The target is an anti-sigma factor antagonist from Bacteroidota, possibly just one domain of the protein, and the binder is a 90-residue minibinder.

Target sequence: MEELCYFCLKQLFLEFKVENNSNHIIIRCTSDKLDALVAPELKSLFLHHSNNGANAFVVDLENVKYCDSSGLSALLVGNRILKEKEGKLVIFGINPMVQKIIAISQLDTVFNIFENEQIALNNIK

Starting design: DEETLQELLQRILRALRKVKRSGDPEDKEELKRLMIRFARKAAKENGGDSEEDFAIIGTALIAFIRYYADDDDDDGLLSIIEEVFAEFAQ

The binder's third helix makes most of the contacts. Its I56, T59 and A60 gather around target I101, I62 meets target S69, F64 meets target S105, and Y67 lies against target L76, L107 and V110. Binder Y68 hydrogen-bonds to the backbone of target Q106, a residue also touched by Q6 and L9 from the first helix. From the second helix, F38, A42 and N46 rest on target I104.

All structures here, and all verdicts on whether binding improves, weakens or holds, come from computation rather than measurement. Each variant mutates the running best, initially the starting design, and is compared with it.

What does A42->Q do in the second helix?

Result: Predicted affinity is lower. The alanine sits against target I104, and with glutamine the binder cannot be placed reliably. A longer, polar side chain may fit poorly beside that hydrophobic residue.

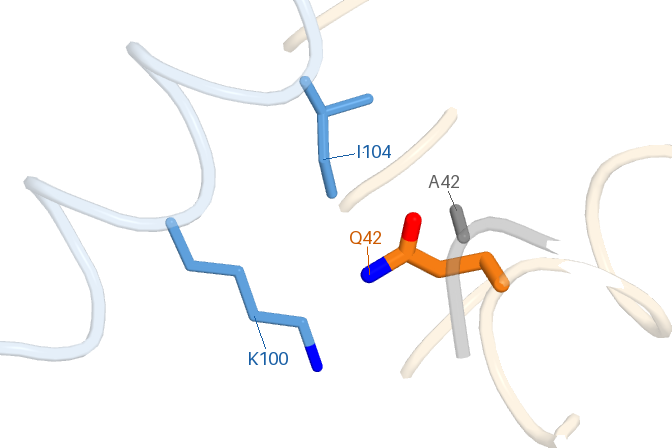
A42->Q near target K100 and I104, with the old side chain in gray, the new one in orange and target residues in blue. Dashes in these pictures mark polar contacts in a single prediction; the text goes by what most predictions agree on, which may be fewer bonds.

How does A60->V fare in the third helix?

Result: Predicted affinity is much lower. The alanine's methyl group nestles among target I101, I104 and S105, while valine yields no dependable model of the complex. Even a small branched side chain seems too much for this space.

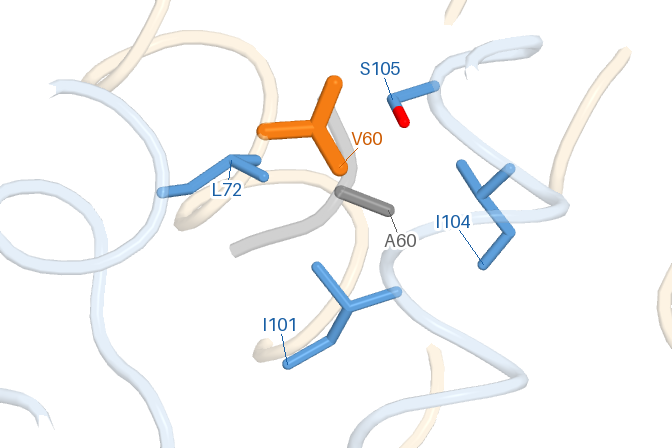
A60->V with target L72, I101, I104 and S105.

What happens with L9->I in the first helix?

Result: The variant has far lower predicted affinity. Leucine touches target Q106, but with its isomer the binding mode is uncertain. Isoleucine branches closer to the backbone, which could disturb the helix or its packing.

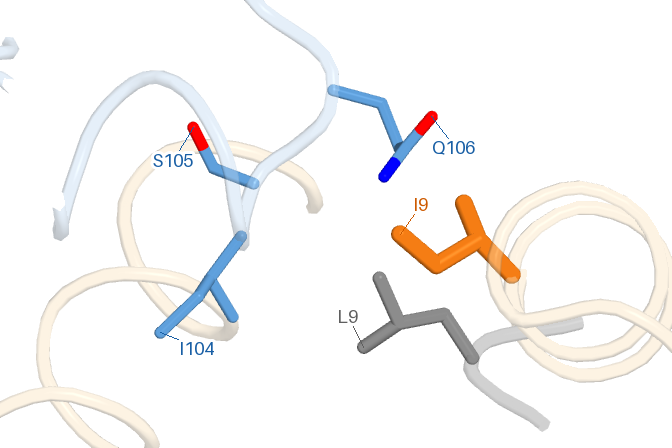
L9->I beside target I104, S105 and Q106.

What about L9->F/I62->H?

Result: Predicted affinity is again much lower. Rings replace the aliphatic side chains that meet target Q106 and S69, respectively, and no convincing complex emerges. Either mutation could be responsible.

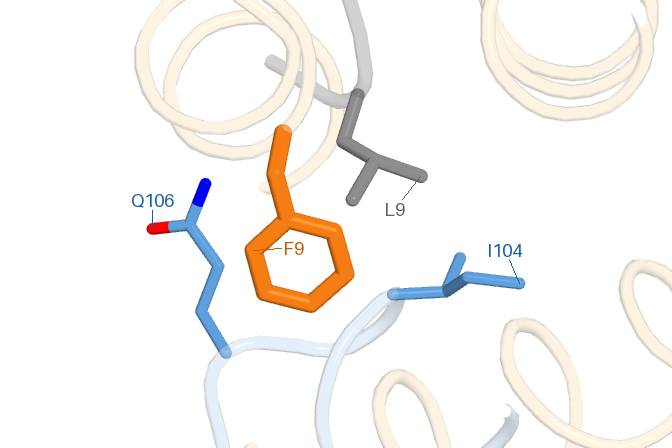
L9->F with target I104 and Q106.

How does I62->N compare?

Result: Predicted affinity is essentially unchanged, and the starting design remains the running best. Asparagine touches target S69 as isoleucine does, so this spot appears to tolerate a polar group. Elsewhere, binder D70 gains a salt bridge to target R80, while binder A42 loses touch with target I104.

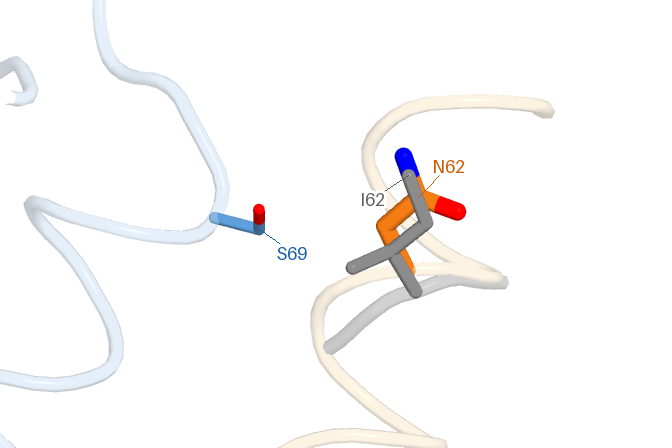
I62->N next to target S69.

What is the effect of A60->M?

Result: Predicted affinity is far lower. Methionine is flexible and hydrophobic, yet putting it where alanine meets target I101, I104 and S105 leaves the binder without a clear placement. As with valine, size is the likely problem.

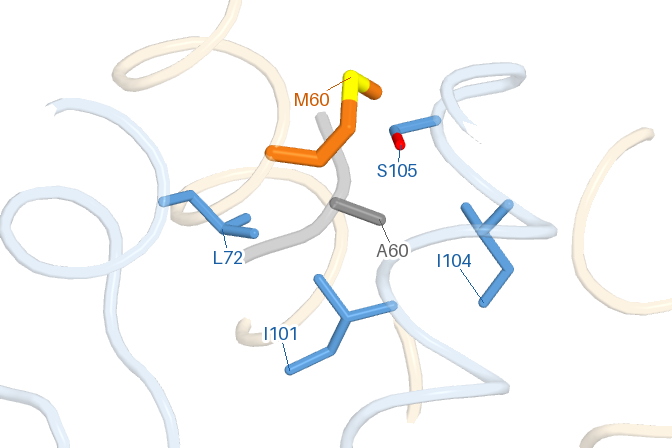
A60->M amid target L72, I101, I104 and S105.

What follows from I56->Y in the third helix?

Result: This variant's predicted affinity is lower. Isoleucine lies against target M97, K100 and I101, a largely nonpolar surface if the lysine's carbon chain is included. Tyrosine gives no trustworthy arrangement, perhaps because its broad ring does not fit there.

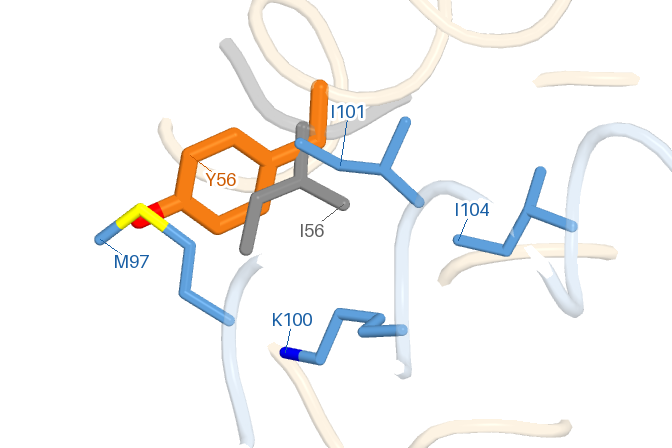
I56->Y with target M97, K100, I101 and I104.

How does the binder respond to A60->D?

Result: Predicted affinity is much lower, and the complex is poorly defined. Aspartate is larger than alanine and would probably also bury a charge against target I101 and I104.

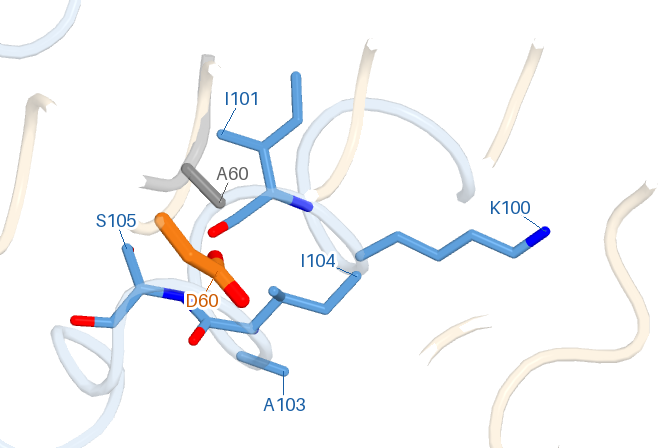
A60->D, laid onto the earlier design's pose, with target K100, I101, A103, I104 and S105.

And I56->F?

Result: Far lower affinity is predicted. No reliable model replaces the isoleucine's fit against target M97, K100 and I101. Phenylalanine lacks tyrosine's hydroxyl, so the ring they share is the likelier obstacle.

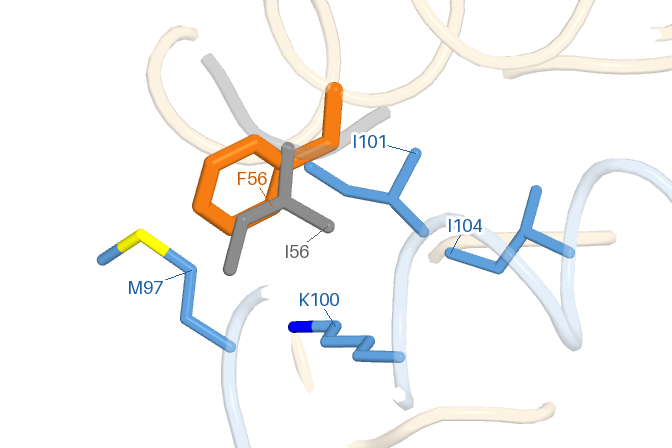
I56->F near target M97, K100, I101 and I104.

What does I62->L do?

Result: Predicted affinity is higher, and this variant becomes the running best. The contacts do not explain the gain: leucine only grazes target S69, while binder A42 and N46 loosen their contacts with target I104 and K100, respectively. Leucine's greater preference for helices may contribute.

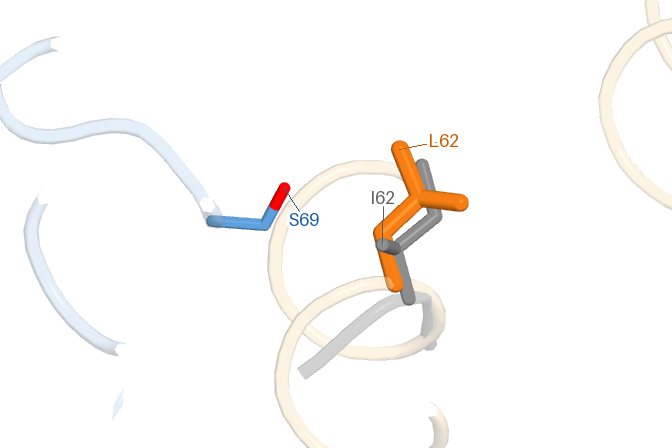
I62->L beside target S69.

How does A42->G fare?

Result: Predicted affinity is lower. In the running best the alanine just brushes target I104, and glycine makes no lasting contact. Binder F64 and Y68 gain contacts with target Q106, including a hydrogen bond from Y68 to its backbone. However, binder L9, N46 and A63 lose theirs with target S105, I104 and L72, respectively. Glycine may loosen the second helix and shift the whole fit.

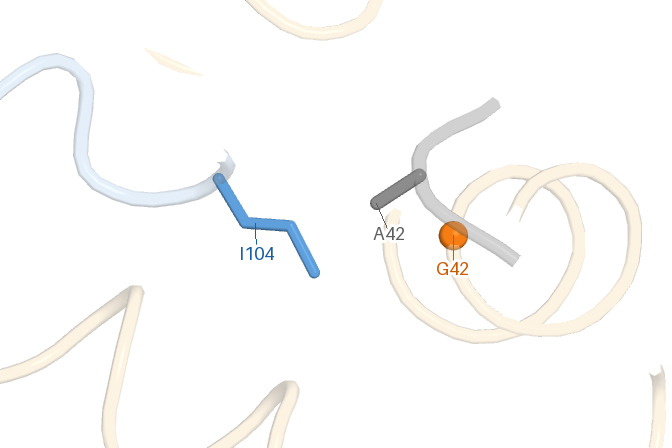
A42->G with target I104.

What comes of A63->L/F64->Y in the third helix?

Result: Predicted affinity is much higher, making this the new running best. Where alanine touches target S69 and L72, leucine reaches L72, S73, L76, L107 and F111, apparently filling a hydrophobic pocket. Phenylalanine at 64 only skims target S105, and tyrosine similarly skims S105 and L107. The contacts point to the leucine, but neither mutation is tested alone.

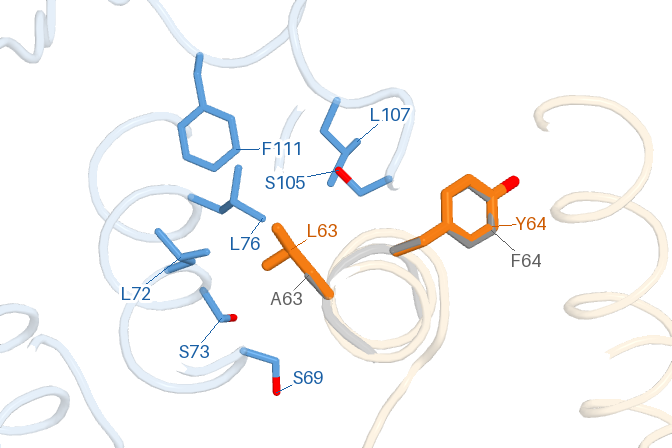
A63->L/F64->Y with target S69, L72, S73, L76, S105, L107 and F111.

What is the effect of Q6->K/R66->D?

Result: The pair has higher predicted affinity and is carried forward. Lysine keeps the glutamine's contact with target Q106. In the third helix, arginine lies against and hydrogen-bonds to target S69 and S70, whereas aspartate hydrogen-bonds to target S73. A short acceptor may suit these serines, though the gain cannot be assigned to either mutation.

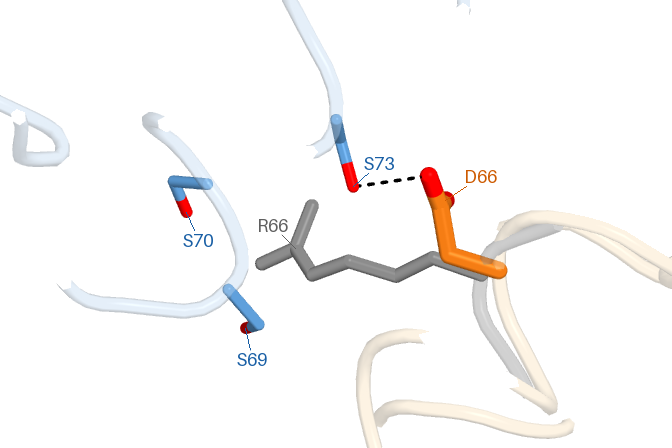
R66->D with target S69, S70 and S73.

How does N46->Y/A55->H compare?

Result: Predicted affinity is about the same, so the running best stays. Tyrosine adds target A103 to the asparagine's contact with I104. Alanine at 55 has no stable partner on the target, while histidine touches target Y66, D68 and M97 and hydrogen-bonds to the backbone of target C67. Binder A42 regains target I104, and binder L63 loses target S105. The broader interface brings no evident benefit.

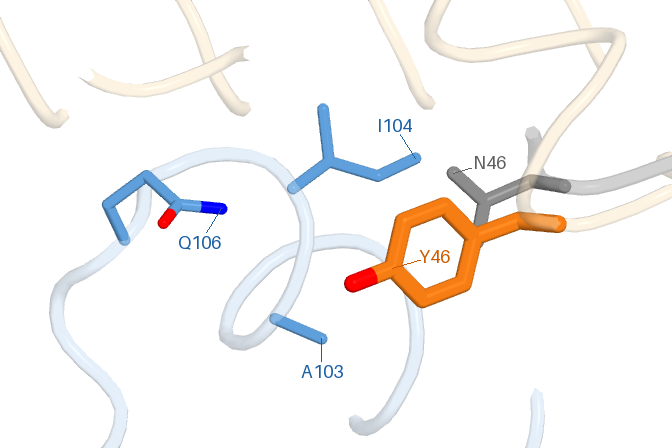
N46->Y near target A103, I104 and Q106.

What happens with Y68->V/D70->E?

Result: Predicted affinity is far lower, and the binder's placement becomes doubtful. In the running best, Y68 rests on target L107, while D70, in a loop, makes no persistent target contact. Losing the large ring is a plausible cause, but this pair cannot establish that.

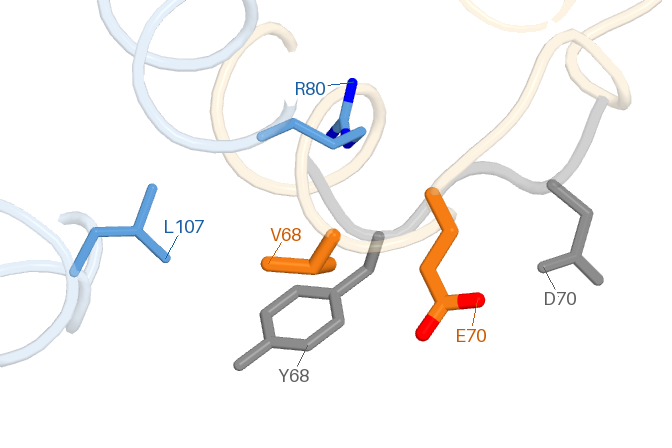
Y68->V/D70->E, laid onto the earlier design's pose, with target R80 and L107.

What about N46->Y/D70->E?

Result: Predicted affinity holds roughly level, and neither mutation is kept. Tyrosine extends the contact at 46 from target I104 to K100 and A103 as well, while binder L62 slips off target S69. Glutamate at 70, like aspartate, finds no steady partner. Its being tolerated here suggests that Y68->V drives the previous variant's loss.

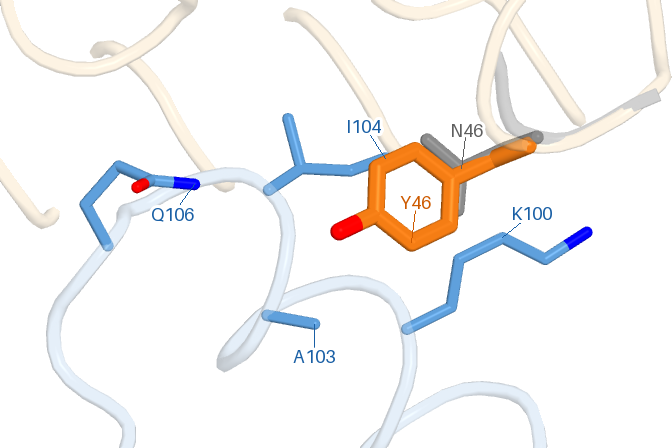
N46->Y with target K100, A103, I104 and Q106.

What does A55->H do alone?

Result: There is little change in predicted affinity, and the running best stands. Unlike alanine, histidine reaches target Y66 and hydrogen-bonds to the backbone of target C67, and binder A42 again meets target I104. The new hydrogen bond may simply replace one with water.

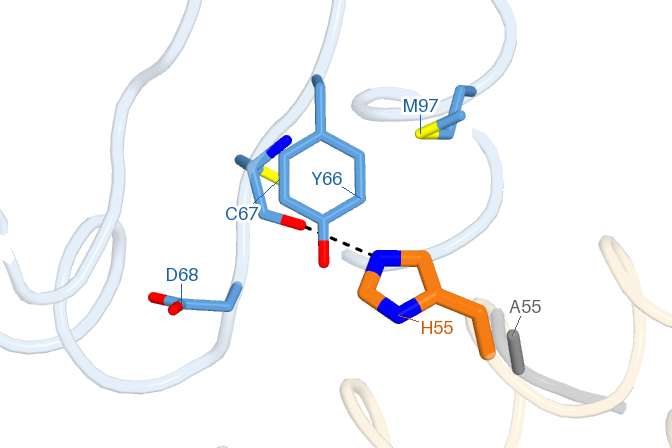
A55->H with target Y66, C67, D68 and M97.

How does A60->Y/Y67->H fare?

Result: Predicted affinity is much lower, with no credible model of the complex. Tyrosine brings a ring into the alanine's tight space by target I101, I104 and S105. Histidine puts a smaller, more polar ring where Y67 covers target L76, L107 and V110. The earlier variants at 60 suggest crowding alone could suffice, so the histidine's effect is unknown.

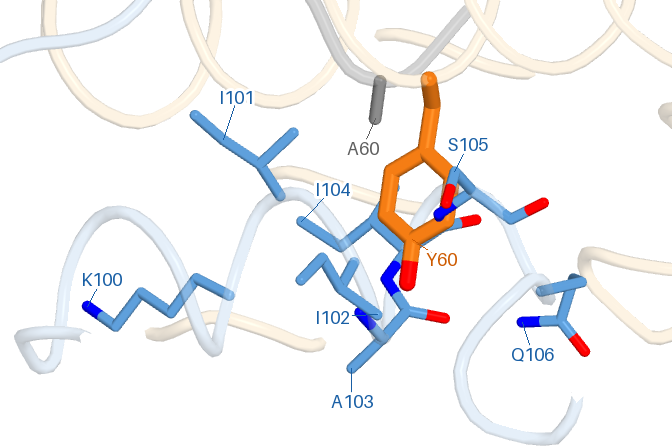
A60->Y, laid onto the earlier design's pose, with target K100 through Q106.

What follows from K6->E/A60->F?

Result: The variant's predicted affinity is far lower, and how it would sit is unclear. Glutamate reverses the charge beside target Q106, and phenylalanine adds bulk against target I101, I104 and S105. Crowding at 60 fits the earlier pattern, but the charge reversal is not tested separately.

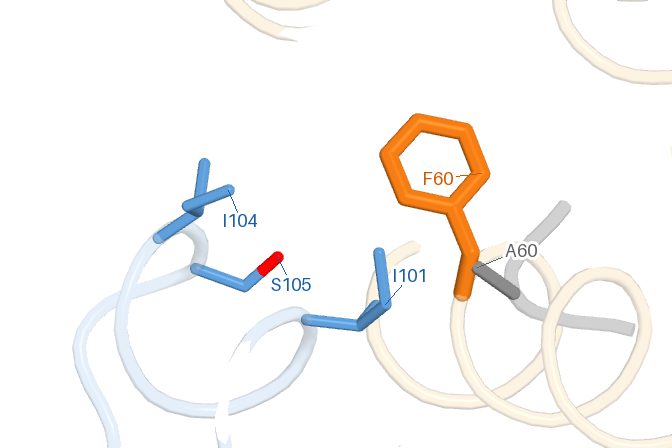
A60->F with target I101, I104 and S105.

The best design overall carries Q6->K/I62->L/A63->L/F64->Y/R66->D. Its predicted affinity is much higher than the starting design's, and its interface is modelled with confidence.

Final design: DEETLKELLQRILRALRKVKRSGDPEDKEELKRLMIRFARKAAKENGGDSEEDFAIIGTALLLYIDYYADDDDDDGLLSIIEEVFAEFAQ

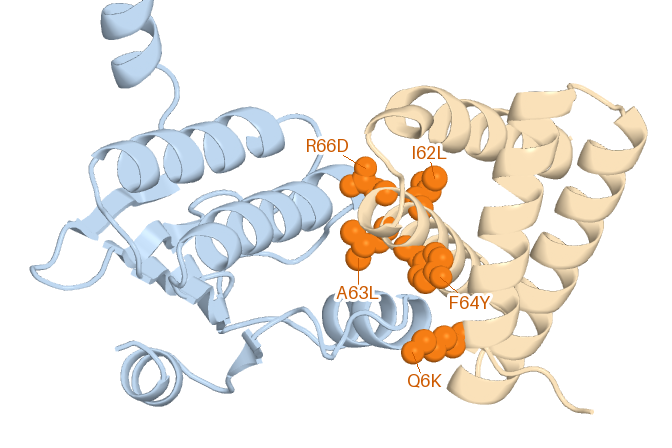
The whole final complex, with the target in pale blue, the binder in pale orange and side chains that differ from the start as orange spheres.

For this target, the predictions favor a helix whose side chains match the space along a mostly hydrophobic surface. They favor alanine at binder position 60, against target I101, I104 and S105, and isoleucine at 56, against target M97, K100 and I101. Leucine at 63 reaches the pocket lined by target L72, L76, L107 and F111, and arrives together with tyrosine at 64. The tyrosines at 67 and 68 cover the region around target L107 and appear worth keeping, though each is changed only as part of a pair.

Around this core, the predictions favor leucine at binder positions 9 and 62, alanine at 42, and the combination of lysine at 6 with aspartate at 66, which hydrogen-bonds to target S73. They disfavor anything larger than alanine at 60, aromatic rings at 56, isoleucine at 9, and glycine or glutamine at 42. Extra contacts from tyrosine at 46 or histidine at 55 bring no clear predicted gain, so a close fit in the core seems to matter more than a wider rim.